A phenylalanine in a surface loop was the most distinctive residue of the site on this target, a DUF4440 domain-containing protein from Chitinophaga. The starting binder was a helical minibinder of 82 residues. All structures and outcomes were computed rather than measured, with each mutation judged by how a predictive model rated the interface.

Target sequence: MQSQHENQAIEKLLSDFAATLNAANIGIISSFFSEDAVFMPDGFRILKAADLKNTGNGYLQRSHFQIGFTIKEAEISLPYAFVRASAEAKLTDAATQQLITQQSRDFFVLRKDKEDWKIFRYMFNHVKLK

Starting binder: NRNARIALRIFEDVIDELGASSQEVMDIMFDLMNIYNASPEQLIAYLEKQLKKAKKKGDKEVYKVLKKALKKLKKEFKKQSQ

Structure prediction before any mutation:
């Protein structure tokens, strides 16, 4: 009941986050993150919430970026949730113009701020392509 | 791609040195994060294309970052060439 509601809200958060990235809608990307969020992409510097305001739609548009998340498990311990997911992204390599499909293992710590789930910590690692 | 990771590290260092923070600088960083199969020549060509765009647009911050990063990157690739 309460956990079923929270599971549905978590699924919606990740689905909406992916949809926003896929629409290259920079104006609301940062709204998915808490003010104190930390983002840790594979092989890149750590980004804080303030850094995400400077994320440009230009990259998302130029690369035709498309991503989908698959939740593998979610454990809720209010006000937190711990989500293990996988992702598949498709994009155009900026240097070679080749279409790339990239798979990752993704981990989220979500925190419920009042009525809304926000991304508190997000990390992913790329998996090797066969 | 190893070449893209070298470029990304140099780009990040130059960004920190110059205090650059614009959205277009971030966009180029994300491009570099997601370059998988580029040769040194392809990578330099991409960055030189972005430099020309910045000059044409009058984007001084992006121009300064790219010009300095390209200089350092060309030196780095020369040291590694066989």
């Amino acid at each position: 009941m309460q956990s079923q509601h929270e599971n549905q809200a978590i699924e919606k958060l990740l689905s909406d986050f992916a949809a926003t990235l896929n629409a290259a809608n920079i104006g609301i990307i940062s709204s998915f993150f808490s003010e104190d969020a930390v983002f840790m992409p594979d092989g890149f510097r750590i980004l804080k919430a303030a850094d995400l305001k400077n994320t440009g739609n230009g990259y998302l548009q130029r690369s035709h970026f498309q991503i989908g998340f698959t939740i593998k498990e979610a454990e809720i311990s209010l006000p937190y949730a711990f989500v293990r997911a996988s992702a598949e992204a498709k994009l155009t390599d900026a240097a070679t113009q080749q279409l790339i499909t990239q798979q990752s293992r993704d981990f989220f710590v979500l925190r419920k701020d009042k009525e809304d789930w926000k991304i508190f910590r997000y990390m992913f690692n790329h998996v090797k392509l066969k | 791609n190893r070449n893209a990771r070298i470029a990304l590290r140099i780009f990040e260092d130059v960004i920190d040195e110059l205090g650059a923070s614009s959205q277009e600088v971030m966009d180029i960083m994300f491009d570099l994060m997601n370059i998988y199969n580029a040769s040194p020549e392809q990578l330099i060509a991409y960055l030189e294309k972005q430099l020309k765009k910045a000059k044409k647009k009058g984007d001084k911050e992006v121009y300064k970052v790219l010009k300095k990063a390209l200089k350092k990157l060309k030196k780095e690739f020369k040291k590694q060439s066989q």

That phenylalanine, the target's F44, lay against binder helices 1 and 2. Helix 2 continued past the target's G56, G58, Y59 and R62, and the binder's next loop and helix 3 met the target around D93 to A95. Each design was made from, and compared with, the best one so far, called the parent.

The first design combined D31E and I35S. In helix 2, D31 had formed a salt bridge with the target's R62 and touched A94, while the loop residue I35 had rested on the target's D93 and A95. Given these mutations, the model expected improved binding, and both were kept. E31 retained the old contacts and also reached the target's Y59, and S35 hydrogen-bonded to D93. A longer acid and a hydroxyl beside a carboxylate were both plausible gains, but neither was tested alone.

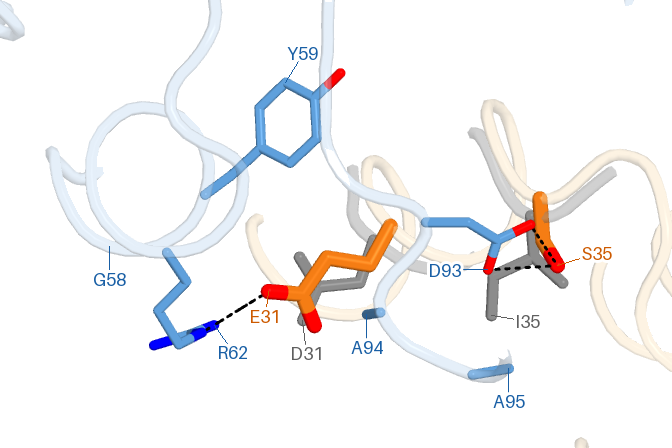
D31E and I35S near the target's Y59, R62, D93 and A94, with old side chains in gray, new ones in orange and target residues in blue. Throughout, dashed lines are the polar contacts of just the one model drawn; only those that persist from model to model count as bonds in the text.

M33N changed a helix 2 methionine that had lain against the target's P41 and F44. Carrying it, the binder was predicted to attach far more firmly, and this became the parent. N33 stayed on F44 and added a hydrogen bond to the backbone of the target's D42. The short amide probably satisfied a polar group on the loop that methionine could only cover.

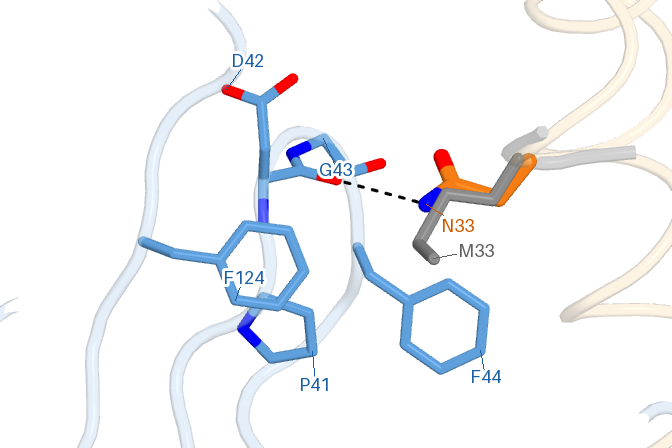
M33N beside the target's P41, D42, G43 and F44.

F30M replaced the helix 2 ring that had touched the target's F44, L47, T55 and Y59. Against the parent, its predicted binding was worse, and it was dropped. M30 reached the target's G56 but lost L47, and the binder's D27 traded a hydrogen bond to the Y59 backbone for one to G56. A flexible chain may have filled this space less well than a ring in this parent.

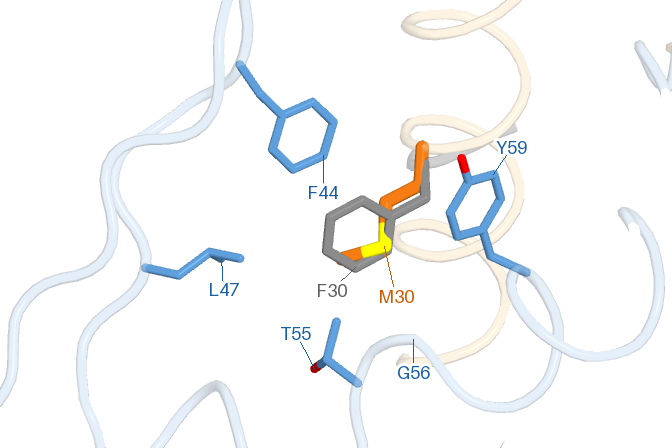
F30M among the target's F44, L47, T55, G56 and Y59.

D27H altered a helix 2 aspartate that had lain along the target's G56, G58 and Y59, hydrogen-bonding to the backbone of the latter two. With histidine there, the model expected diminished binding, so the aspartate stayed. H27 touched the same residues but bonded only to the G56 backbone. A compact carboxylate was probably better suited to accepting hydrogen bonds from the backbone amides at the start of this target helix.

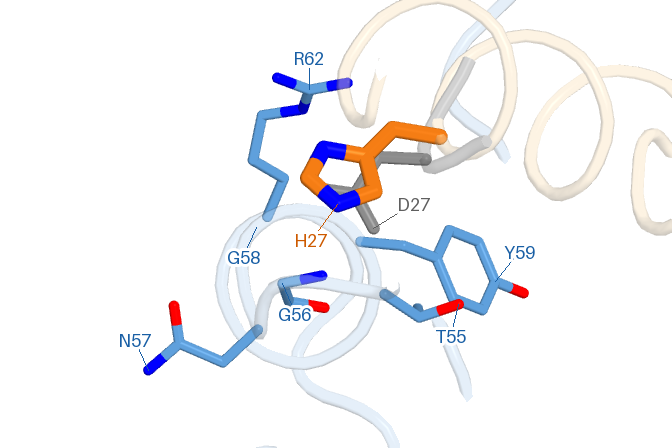
D27H next to the target's G56, G58 and Y59.

Q42H was a mutation in binder helix 3, where the glutamine had only grazed the target's A95 and T96. The binder was predicted to hold less firmly, and the parent stood. H42 made fuller contact with both residues, while the binder's Q23 lost the target's T55 and G56. These contacts offered no clear explanation.

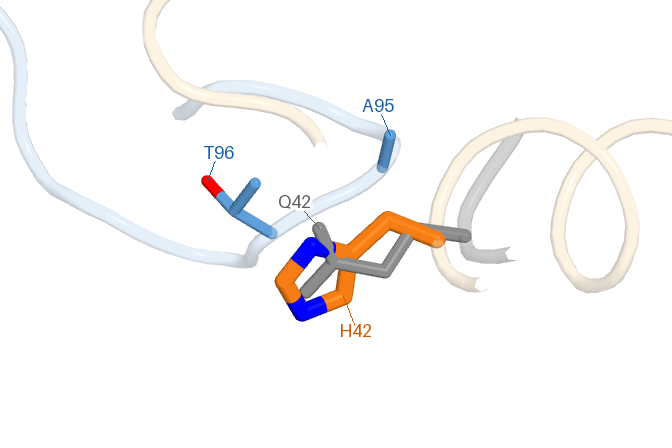
Q42H opposite the target's A95 and T96.

At the end of helix 2, N34M replaced an asparagine that had hydrogen-bonded to the target's Y59 and touched L91. The prediction was worse than for the parent, and the mutation was discarded. M34 lay against the target's L91, Q102 and H126, without the bond to Y59. A longer, nonpolar side chain may have been a poor match for this partly polar patch.

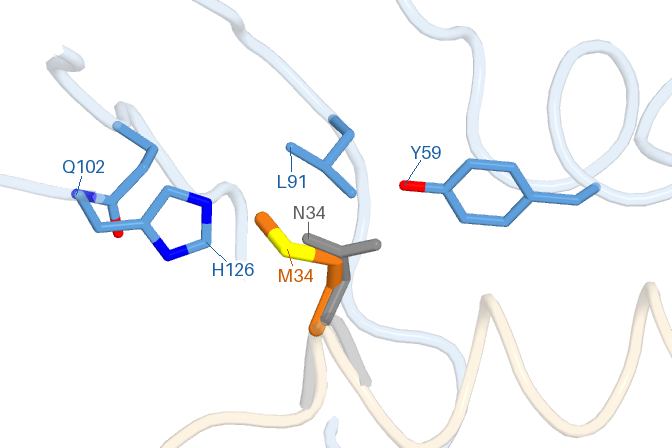
N34M with the target's Y59, L91, Q102 and H126.

Q23M and E24G came together near the start of helix 2. Q23 had touched the target's N54, T55 and G56, and E24 had formed a salt bridge with R62. Given the pair, the model expected greatly diminished binding, and neither was kept. M23 moved to the target's D51, G24 had no stable contact, and the binder's D16 lost its salt bridge with the target's R45. Lost charge pairs and a helix-loosening glycine were likely costs, though the two mutations could not be separated.

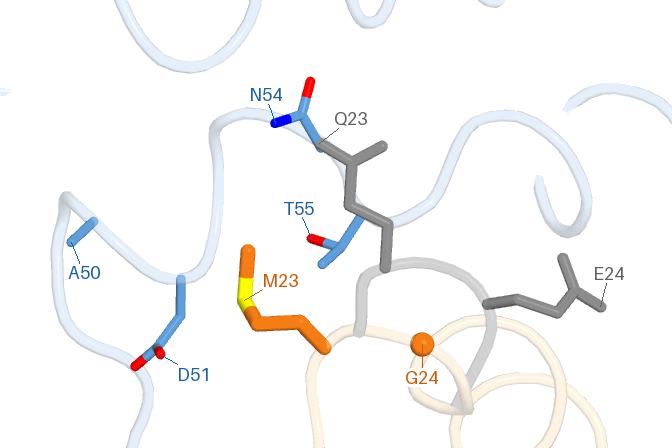
Q23M and E24G near the target's D51, N54 and T55, with the old binder laid onto the new pose.

A38Y changed a binder loop alanine that had just brushed the target's A95 and T96. Carrying tyrosine, the binder was predicted to attach far less firmly, so the alanine remained. Y38 rested on A95 and hydrogen-bonded to its backbone, but the binder's S35 and Y36 lost their side-chain hydrogen bonds to the target's D93 and Q102, respectively. The large ring probably displaced the loop from its better seating.

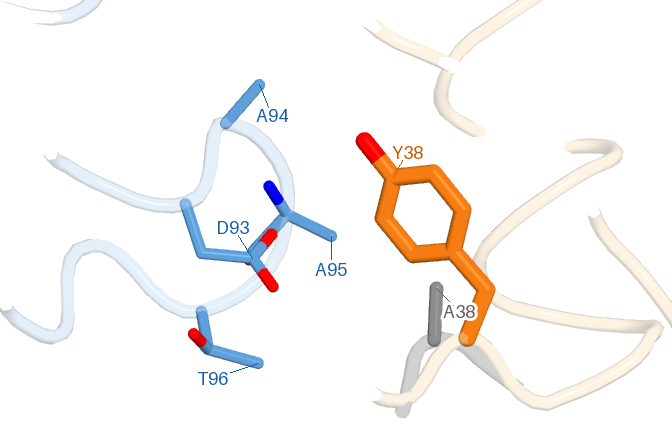
A38Y beside the target's D93, A94, A95 and T96.

L8F exchanged a helix 1 leucine that had leaned on the target's F44. Relative to the parent, predicted binding was better, and this design took its place. F8 had the same partner, probably offering it a broader, aromatic surface. Helix 2 contacts shifted too: the binder's D27 and F30 gained a hydrogen bond and a contact, respectively, with the target's G56, while Q23 and M26 gave up some contacts.

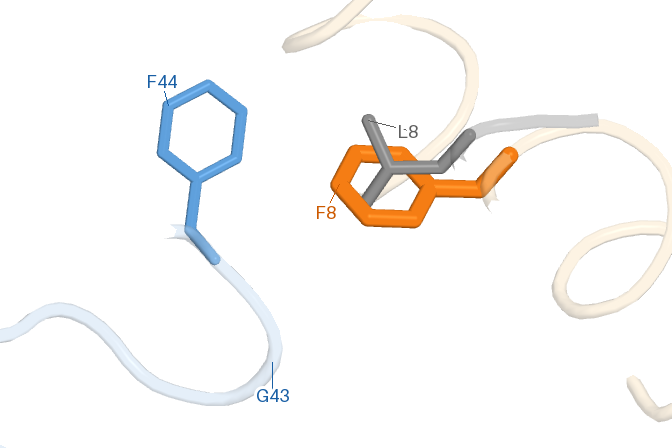
L8F by the target's G43 and F44.

F30M was then made in the new parent, where the ring had touched the target's F44, T55, G56 and Y59. The model expected essentially unaltered binding, and F30 was retained. M30 met the same residues. Here the phenylalanine had no L47 contact to lose, which may explain why the mutation mattered less than before.

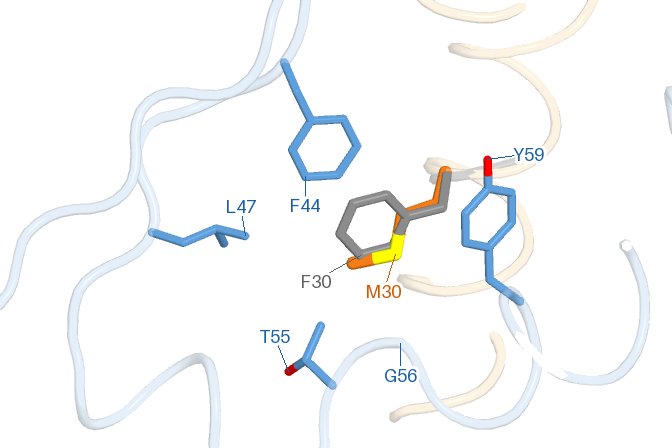
F30M in the F8 parent, with the target's F44, L47, T55, G56 and Y59.

Another design paired F30M with Y36Q. Besides the F30 contacts just described, the loop residue Y36 had lain on the target's I100 and Q102 and bonded to D93 through its own backbone. The binder was predicted to attach about as firmly, and the parent was unchanged. M30 matched the ring's contacts, and Q36 kept I100 and the backbone bond but lost Q102. That bond required no particular side chain, which may be why the tyrosine could be spared.

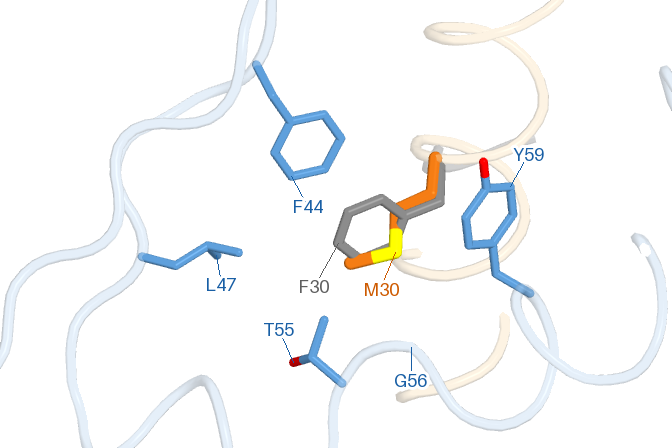
F30M, from the design that also carried Y36Q, amid the target's F44, T55, G56 and Y59.

Q42H was next combined with S81A. The binder's Q42 had been touching the target's T96, whereas S81, in helix 4, had no lasting target contact. The prediction was roughly equivalent to the parent's, and neither mutation was adopted. H42 touched the target's A95 and T96, and A81 stayed out of the interface. As before, extra contact at this edge brought no predicted gain.

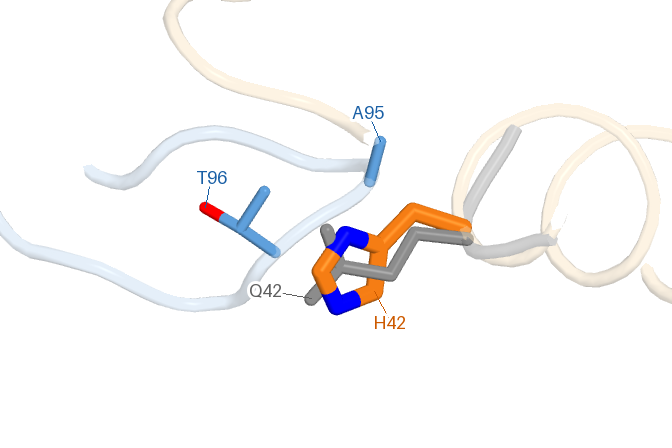
Q42H, from the design that also carried S81A, facing the target's A95 and T96.

F8W and N34D were tried together. F8 had rested on the target's F44, and N34 had touched Y59 and hydrogen-bonded to both Y59 and Q102. Given these mutations, the model expected much weaker binding, and both were dropped. W8 still met F44, while D34 kept Y59, gained L91 and lost the Q102 bond. The indole may have been too large, or the new charge costly to bury beside a leucine, but this design could not tell which.

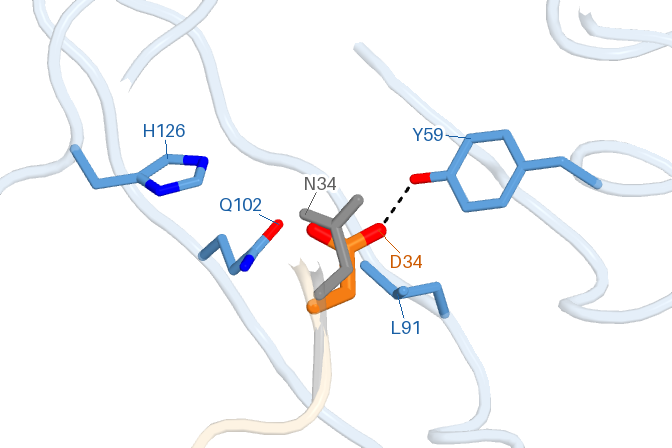
N34D, from the design that also carried F8W, near the target's Y59, L91 and Q102.

E31K reversed the charge of the helix 2 glutamate that had paired with the target's R62 and touched Y59 and A94. With lysine, the binder was predicted to attach far less firmly, and E31 stayed. The model could not place this variant with confidence, so no new contacts could be read. Repulsion from R62 in place of a salt bridge was the likely cause.

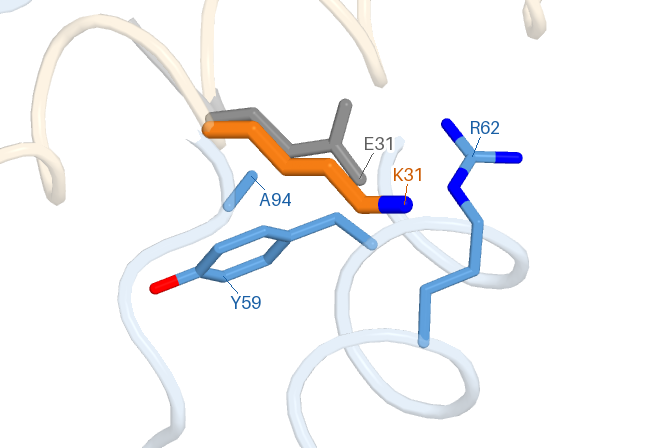
E31K near the target's Y59, R62 and A94, with the variant laid onto the parent's pose.

K79R changed a helix 4 lysine that had made no persistent contact with the target. Predicted binding was about level with the parent's, which was kept. R79 made no such contact either, as expected for a conservative exchange away from the site.

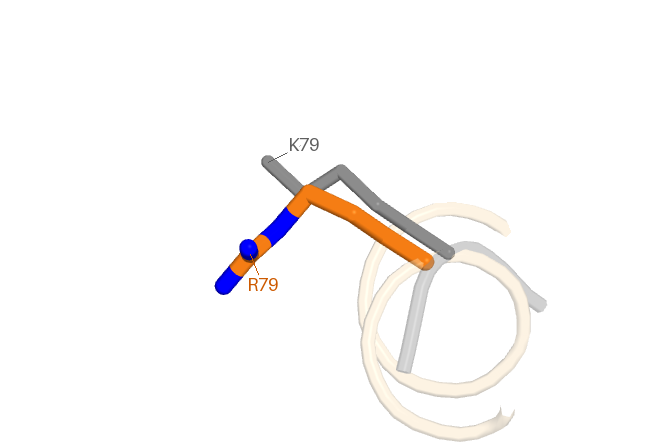
K79R, with no target residue close enough to be drawn.

E12L and Y46L changed helices 1 and 3 at once. E12 had lain against the target's R45 in a salt bridge, and Y46 had covered the target's A94 and A95. Given both leucines, the model expected sharply diminished binding, and neither was carried forward. The binder's placement was too uncertain to assign contacts. Losing the charge pair, the broad ring or both could have been responsible.

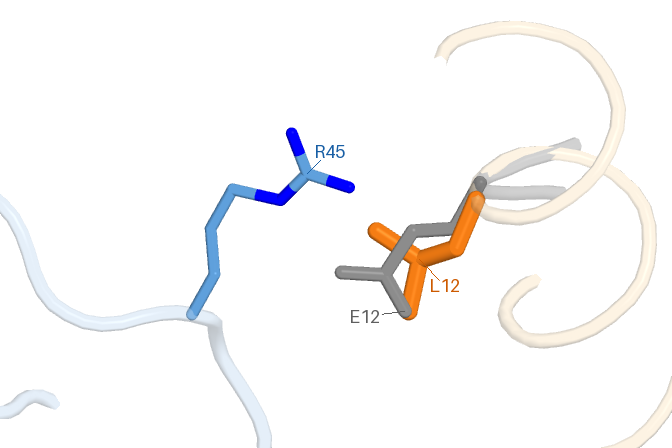
E12L, from the design that also carried Y46L, near the target's R45, with the variant laid onto the parent's pose.

N34S shortened the helix 2 asparagine that had touched the target's Y59 and hydrogen-bonded to Y59 and Q102. Carrying serine, the binder was predicted to attach with about equal firmness, and the parent stood. S34 still touched Y59 but made neither bond. Those bonds therefore seemed dispensable, suggesting that methionine had suffered more from its size or nonpolar character than from a missing bond.

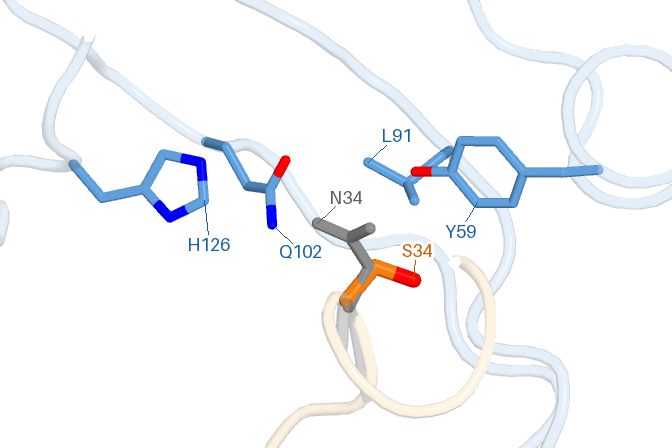
N34S alongside the target's Y59, L91, Q102 and H126.

The best design overall carried L8F, D31E, M33N and I35S. Its interface was modelled with confidence, and its predicted binding was far better than that of the starting binder.

Final binder: NRNARIAFRIFEDVIDELGASSQEVMDIMFELNNSYNASPEQLIAYLEKQLKKAKKKGDKEVYKVLKKALKKLKKEFKKQSQ

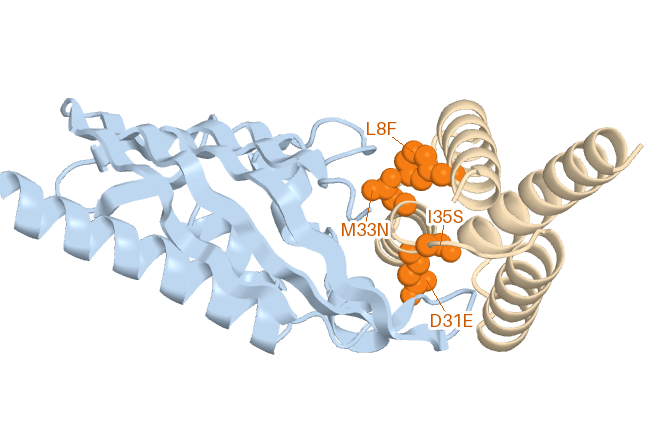
The final complex, with the target in pale blue, the binder in pale orange and side chains that differ from the start as orange spheres.

The predictions favored a binder that surrounded the target's F44 with nonpolar side chains while satisfying the backbone nearby. At binder position 8, phenylalanine was preferred to leucine, and asparagine at 33, bonding to the target's D42 backbone, gave the one large gain from a single mutation. Position 30, between the target's F44 and Y59, suited phenylalanine, with methionine tolerated only in the later parent.

Acidic binder residues carried much of the rest: aspartate at 27 for the backbone of the target's G56, G58 and Y59, and an acid at 31 for R62. The binder's E24 also paired with R62, and E12 and D16 with the target's R45, although none was tested alone. Small, neutral, polar side chains fitted at binder position 34 and, on the evidence of a paired mutation, at 35 beside the target's D93. The predictions argued against a positive charge at 31, histidine at 27, methionine at 34 and a bulky ring at 38, and showed no gain from changes at 42 or in helix 4.